Side-chain changes in a minibinder against TagO

A leucine on one strand of TagO, a type VI secretion system-associated protein from Enterobacteriaceae, did double duty at this site: its backbone paired with the starting binder's first strand, while its side chain met the binder's helix. All structures and binding effects here were predicted by computer, and none was measured in a laboratory.

Target sequence: MLFTSFSGSLVSRIPGAVQTDFVALNLSPDSYNKAGTDRATSLVLRCSDNKTDAYLSFNDYMGSDNPRITVRLDGGKPVKSAWGGGEGGDSAFAPQPIQFIKTLAKHKKAIFGFEPYGSTMQVVEFDLSEIDKVVEKISQSCNWK

Starting binder, 63 residues: QRPRFFAAEYDIAMLRPGRLDIAVEDGEVVIRDGEDAARFDVSAATPPEVRPLIAFLRKLFTR

In silico complex, binder last:
Amino acid sequence: MLFTSFSGSLVSRIPGAVQTDFVALNLSPDSYNKAGTDRATSLVLRCSDNKTDAYLSFNDYMGSDNPRITVRLDGGKPVKSAWGGGEGGDSAFAPQPIQFIKTLAKHKKAIFGFEPYGSTMQVVEFDLSEIDKVVEKISQSCNWK
Amino acid sequence: QRPRFFAAEYDIAMLRPGRLDIAVEDGEVVIRDGEDAARFDVSAATPPEVRPLIAFLRKLFTR
């Protein structure tokens, strides 16, 4: 069995392998396309080859410059900063991914603001329920607890 | 029971490139690699939530 869930999340394990990689994907109602296109925005928390990343996948072109991302956690103040652009220009990587993941884990909701190339400001919201279980797994995989 | 996180623990070196077959069957996402199969209960998820999950899994596990 490759995948399991916790209270509405899927966690998988490949039989017989040393578990060195972990990926978690968050989908909020605002982060998927209600018209059925593949433009849903995802929040991804990943450990791959002992490297931790936290990133947004937009499925939309963000331009060639580093994307500017606004983050609001719960009822807090919005903070705008430059994130790292991903290959292909459709993603944005948090500059301090481990610290960002730890910060997310202290909150219940994350709101992200971004502006796709040639478009207007978009806002997506993620429900961070059960992120404590994600942090437990990702910190074990990437050795940073 | 709406899913919030979909997660996988894996060793990418153990996966065979280019061959996962991913389908939805009776409220399950079924991932096949030859004779091996994994099944995931997504009956509590809405169709708009399942579609991006499938797209993500295809990108992650197939080439």

Each mutant was built on the best design so far, the incumbent, and compared with it.

Scoring P48R with P52V suggested far better binding. In the binder's helix, P48 had rested on target Y32, whereas R48 formed a salt bridge with target D38. V52 kept proline's contact with target L27 but not A40. The binder shifted, bringing its F40 against target V23 and its L60 against target R46. Both the charge pair and the removal of helix prolines may have helped. This became the incumbent.

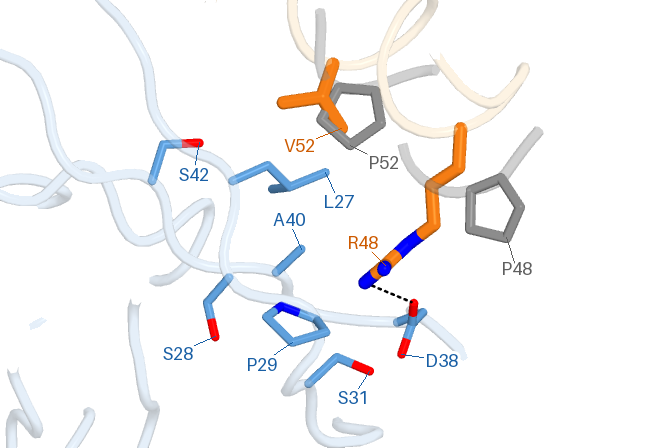
P48R and P52V near target L27, D38 and A40, with old side chains gray, new ones orange and target residues blue. These views use one predicted model apiece and draw its polar contacts as dashes; some don't hold up in repeat predictions, and the text doesn't count them.

The mutant with Q1I and F6Y was predicted to lower affinity sharply. The binder's first residue lost a faint touch on target M1, and Y6, in the first strand, kept the backbone hydrogen bond to target L25. Binder F40 and L60 lost their new contacts, though the local differences hardly explain so large a drop. Neither change was kept.

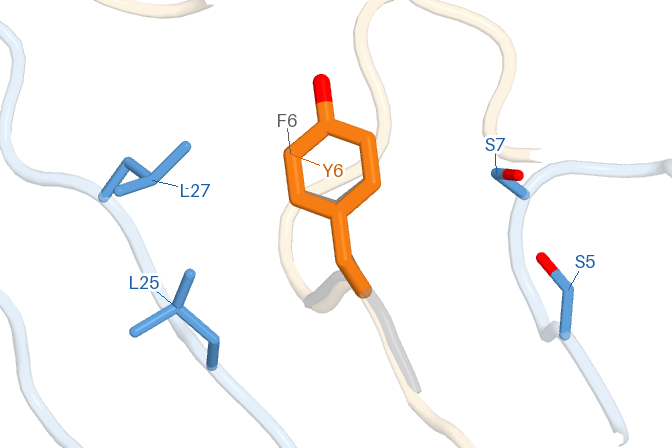
F6Y beside target S5, S7, L25 and L27.

Compared with the incumbent, the binder carrying A8I and A37T showed a loss of predicted affinity. I8 kept the strand pairing with target V23 and also reached target F3 and T4, while T37, in the fourth strand, no longer grazed target S9 and L10. The binder moved, and its Y10 left target F22 as its F40 and L60 also lost contact. Extra bulk at position 8 may have displaced it. The incumbent stayed.

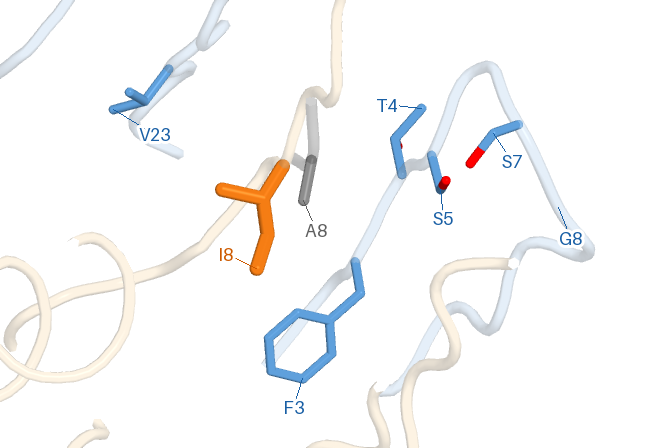
A8I with target F3, T4 and V23.

Honestly, the I12P and F56K mutant looked like an improvement in the predictions. Loop residue P12 settled against target D21, which isoleucine had only brushed. In the helix, F56 had lain on hydrophobic target V23, L25 and V44; K56 instead lay along target S42 and S57, hydrogen-bonding to S57 and to the backbone of A40, S57 and F58. Lysine's long chain and amino tip plausibly suit that polar patch. The pose shifted, and both changes were carried forward.

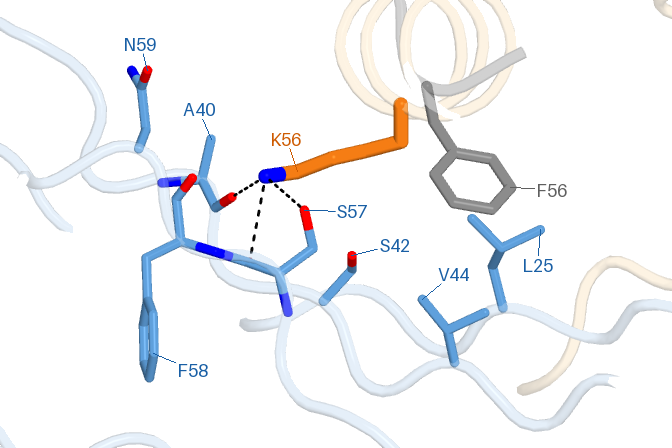
F56K among target L25, A40, S42, S57 and F58.

The E9D and K56M mutant lost predicted affinity. In the first strand, the shorter D9 touched target T20, giving up F22 and the salt bridge to K137. M56 lay against target L25, S42 and S57 in a shifted pose, without lysine's hydrogen bonds. Either loss of polar contacts could have mattered, and both changes were dropped.

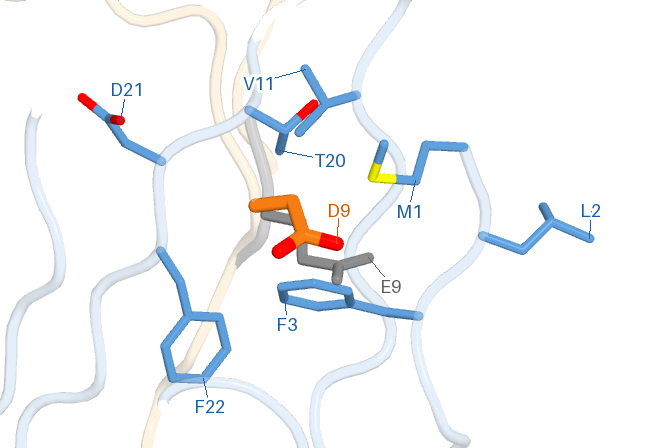
E9D near target T20, D21 and F22.

Scoring D33R with D36Y suggested better binding. These positions, in the binder's third and fourth strands, had no lasting contact with the target before or after, so any effect was presumably indirect. Elsewhere, binder E9, P12 and L57 gained contacts with target T20, Q19 and L25, respectively. This mutant took over as incumbent.

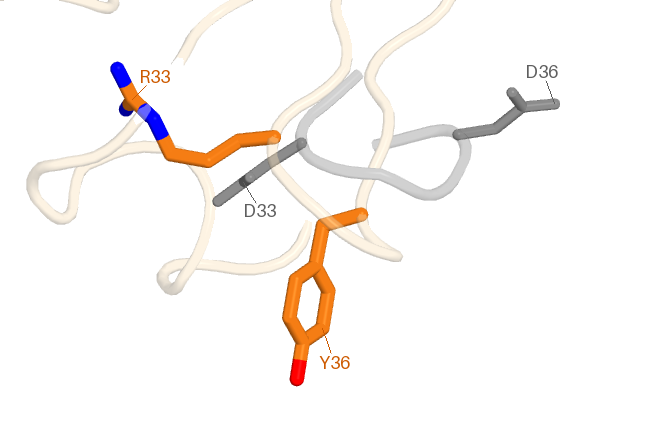
D33R and D36Y, with the old binder laid onto the new pose and no target residue close enough to draw.

The A8W and P12Q mutant was computed to be strongly affinity-lowering. W8 kept its backbone bond to target V23 and pressed its ring against V23 and L25. Q12 hydrogen-bonded to target D21 but lost proline's contact with Q19. The pose shifted, and binder F40 and L53 came off target V23 and L25, suggesting that tryptophan competed for surface already covered. The incumbent held.

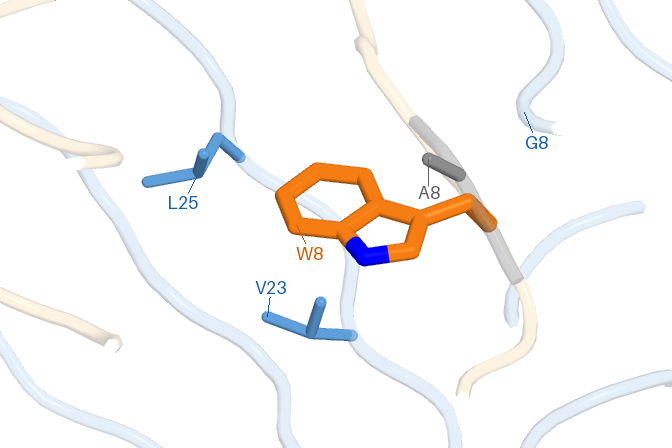
A8W beside target G8, V23 and L25.

Against the incumbent, the binder with F5L and A7S showed a loss of modelled affinity. Loop residue F5 had nestled among target N26, L128, I131 and V134; leucine kept N26 and V134 but traded the others for E130. S7 touched target F22 and A24 as alanine had, while binder R4 lost its salt bridge to target D127. Poorer filling of a hydrophobic pocket is one reading, though serine's polarity could share the blame. Neither was retained.

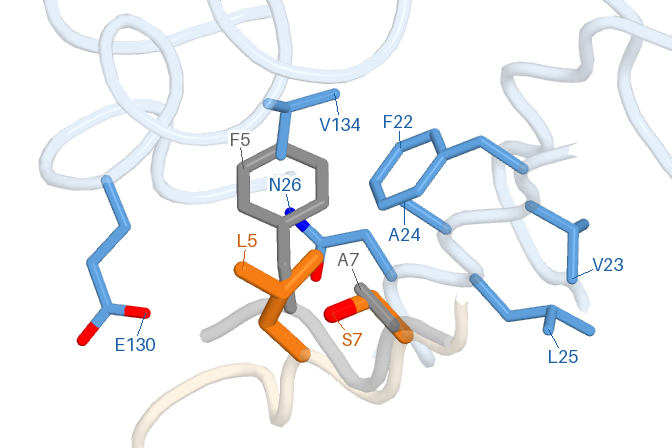
F5L and A7S with target F22, A24, N26, E130 and V134.

The R4K and A7V mutant honestly looked like a wash for predicted binding. K4 preserved the loop's salt bridge to target D127, dropping S129 and adding a backbone hydrogen bond to N26. V7 still sat on target F22 and A24. Both changes conserved the local chemistry, and the incumbent remained.

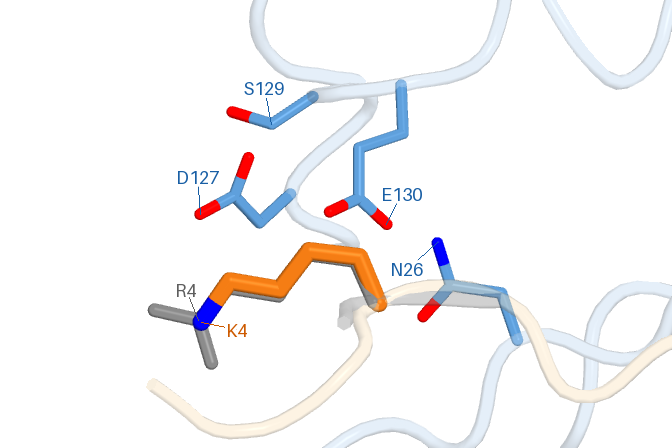
R4K near target N26, D127 and S129.

The F5D and E9H mutant lost computed affinity. D5 gave up target L128 and I131 and, despite a backbone hydrogen bond, put its negative charge near that of target E130. H9 exchanged target T20 for F22, K137 and a hydrogen bond to S141. An acid in the pocket seems the likelier culprit, but it was not tried alone. The pair was discarded.

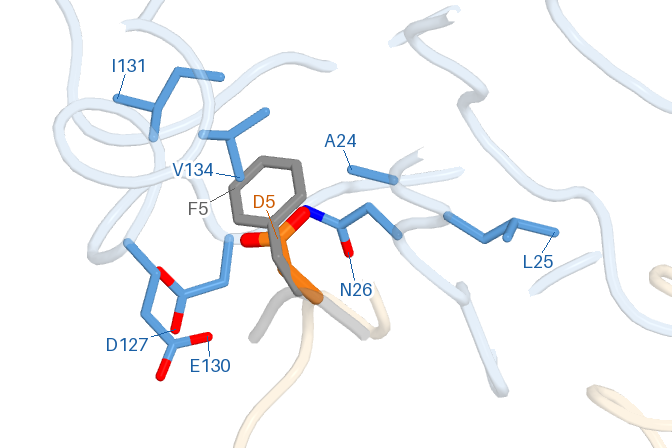
F5D among target N26, E130, I131 and V134.

Scoring F5L with F6I suggested far poorer binding. Here L5 kept target I131 and V134, lost L128 and added L25 and E130. I6 retained the backbone bond to target L25 and touched both L25 and L27. The binder shifted, its E49 moving from target L27 to S28. Contacts remained plentiful, so the shape of the lost rings may have mattered. The incumbent was unchanged.

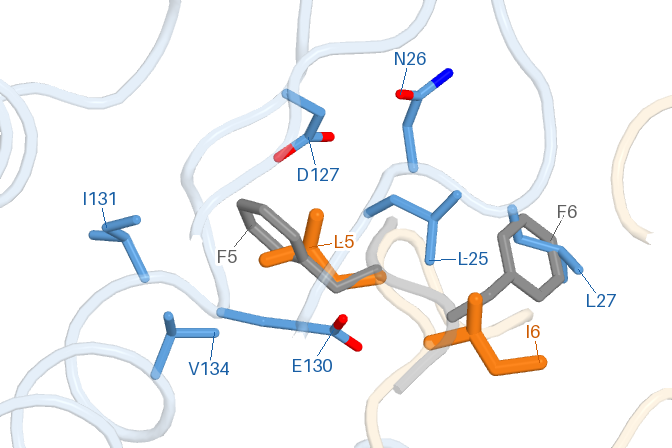
F5L and F6I with target L25, L27, E130, I131 and V134.

The F5W and L60F mutant was predicted to roughly preserve affinity. W5 held target N26, I131 and V134, left L128, reached A24, L25, L43 and L45, and hydrogen-bonded to the S129 backbone. In the helix, F60 added target R46 to leucine's contact with V23. The pocket apparently accepted a bigger ring, but the pair brought no clear gain and was not adopted.

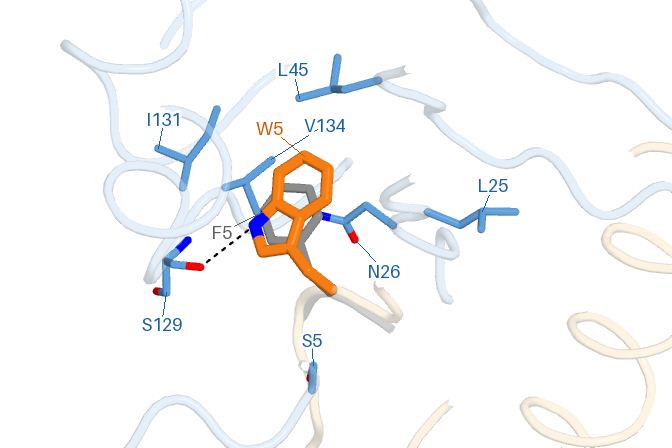
F5W among target L25, L45, S129, I131 and V134.

Relative to the incumbent, the binder carrying Y10R and F40W showed a large loss of expected affinity. Y10, in the first strand, had covered target D21, F22 and V23. R10 kept the backbone pairing but replaced that packing with a salt bridge to D21 and a hydrogen bond to target S48. In the fourth strand, W40 only skimmed target V23, where phenylalanine had rested, and binder R4 lost its salt bridge. The new polar bonds seemingly could not repay the lost packing. Both were rejected.

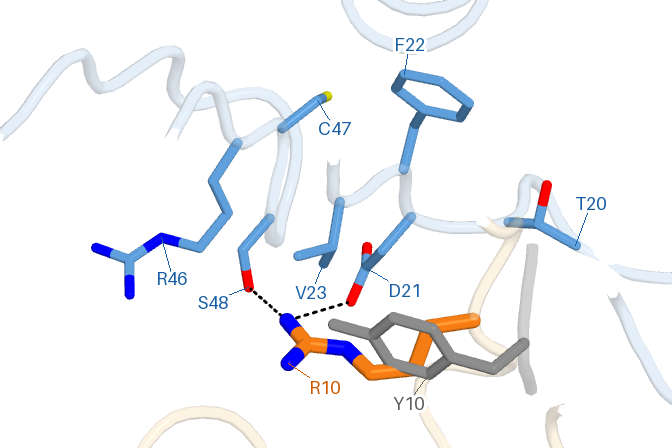
Y10R beside target D21, F22, V23 and S48.

Honestly, the F5L and E9M mutant looked like a step backward in the predictions. L5 touched only target N26 and V134, and M9 left target T20 for glancing contacts with D21, F22 and K137. Binder R4 again parted from target D127. Leucine at position 5 had now fared poorly with three different partners, which suggests the ring mattered. The incumbent stood.

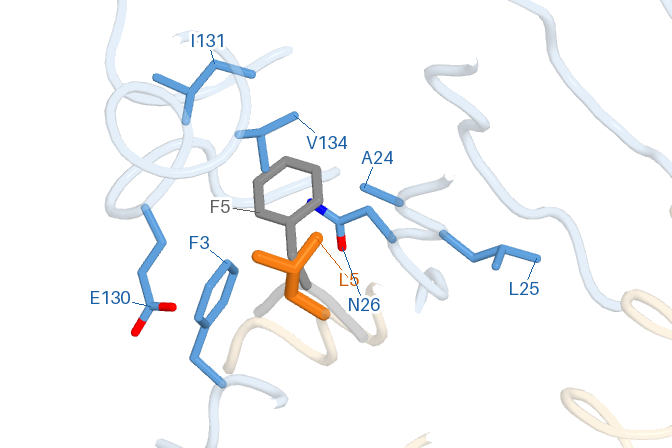
F5L near target N26, I131 and V134.

The F5W and A7V mutant kept about the same predicted affinity. W5 again reached target L45, I131 and V134 and bonded to the S129 backbone, while V7 added target F3 and F6 to F22 and A24. This too suggested that the pocket tolerates a larger aromatic. Neither change was taken up.

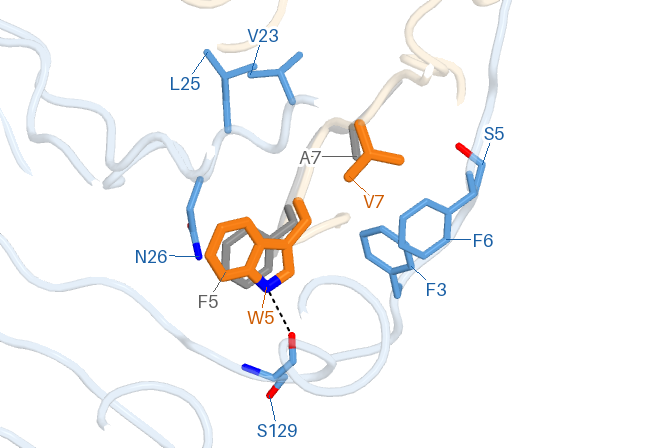
F5W and A7V with target F3, F6, L25, N26 and S129.

Scoring E9D with V50T suggested essentially unchanged binding. D9 swapped target T20 for a salt bridge to K137, and helix position 50 had no stable target contact either way. The incumbent stayed. Aspartate's being tolerated here hints that K56M drove the earlier loss, although the background differed.

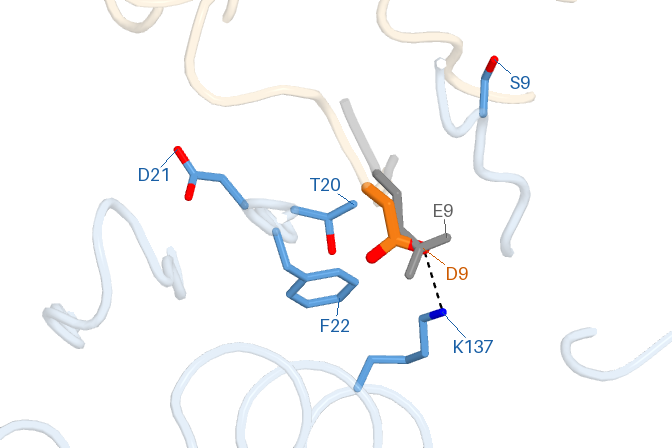
E9D near target T20, F22 and K137.

The best design overall carried I12P, D33R, D36Y, P48R, P52V and F56K, and was predicted to bind far better than the start.

Final sequence: QRPRFFAAEYDPAMLRPGRLDIAVEDGEVVIRRGEYAARFDVSAATPREVRVLIAKLRKLFTR

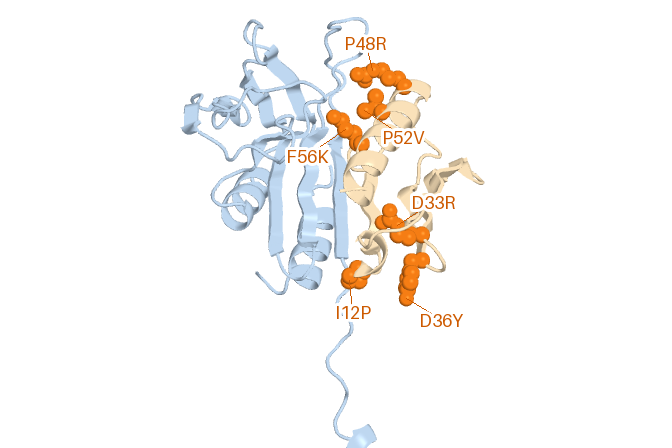
The final complex, with the target pale blue, the binder pale orange and side chains that differ from the start as orange spheres.

The predictions favored a binder strand paired through positions 6, 8 and 10 with target L25, V23 and D21. Around it, they favored a positive residue at 4 for target D127, an aromatic at 5 for the pocket by target I131 and V134, phenylalanine at 6 and 40, a small hydrophobic residue at 7, alanine at 8, tyrosine at 10 and proline at 12. In the helix, they preferred arginine at 48 for target D38, valine at 52 against target L27, and lysine at 56 for the polar patch around target S57. They disfavored mutants with leucine or aspartate at 5, bulk at 8, or replacements for the rings at 6, 10 and 40. Because changes came in pairs, each single-position preference remains an inference.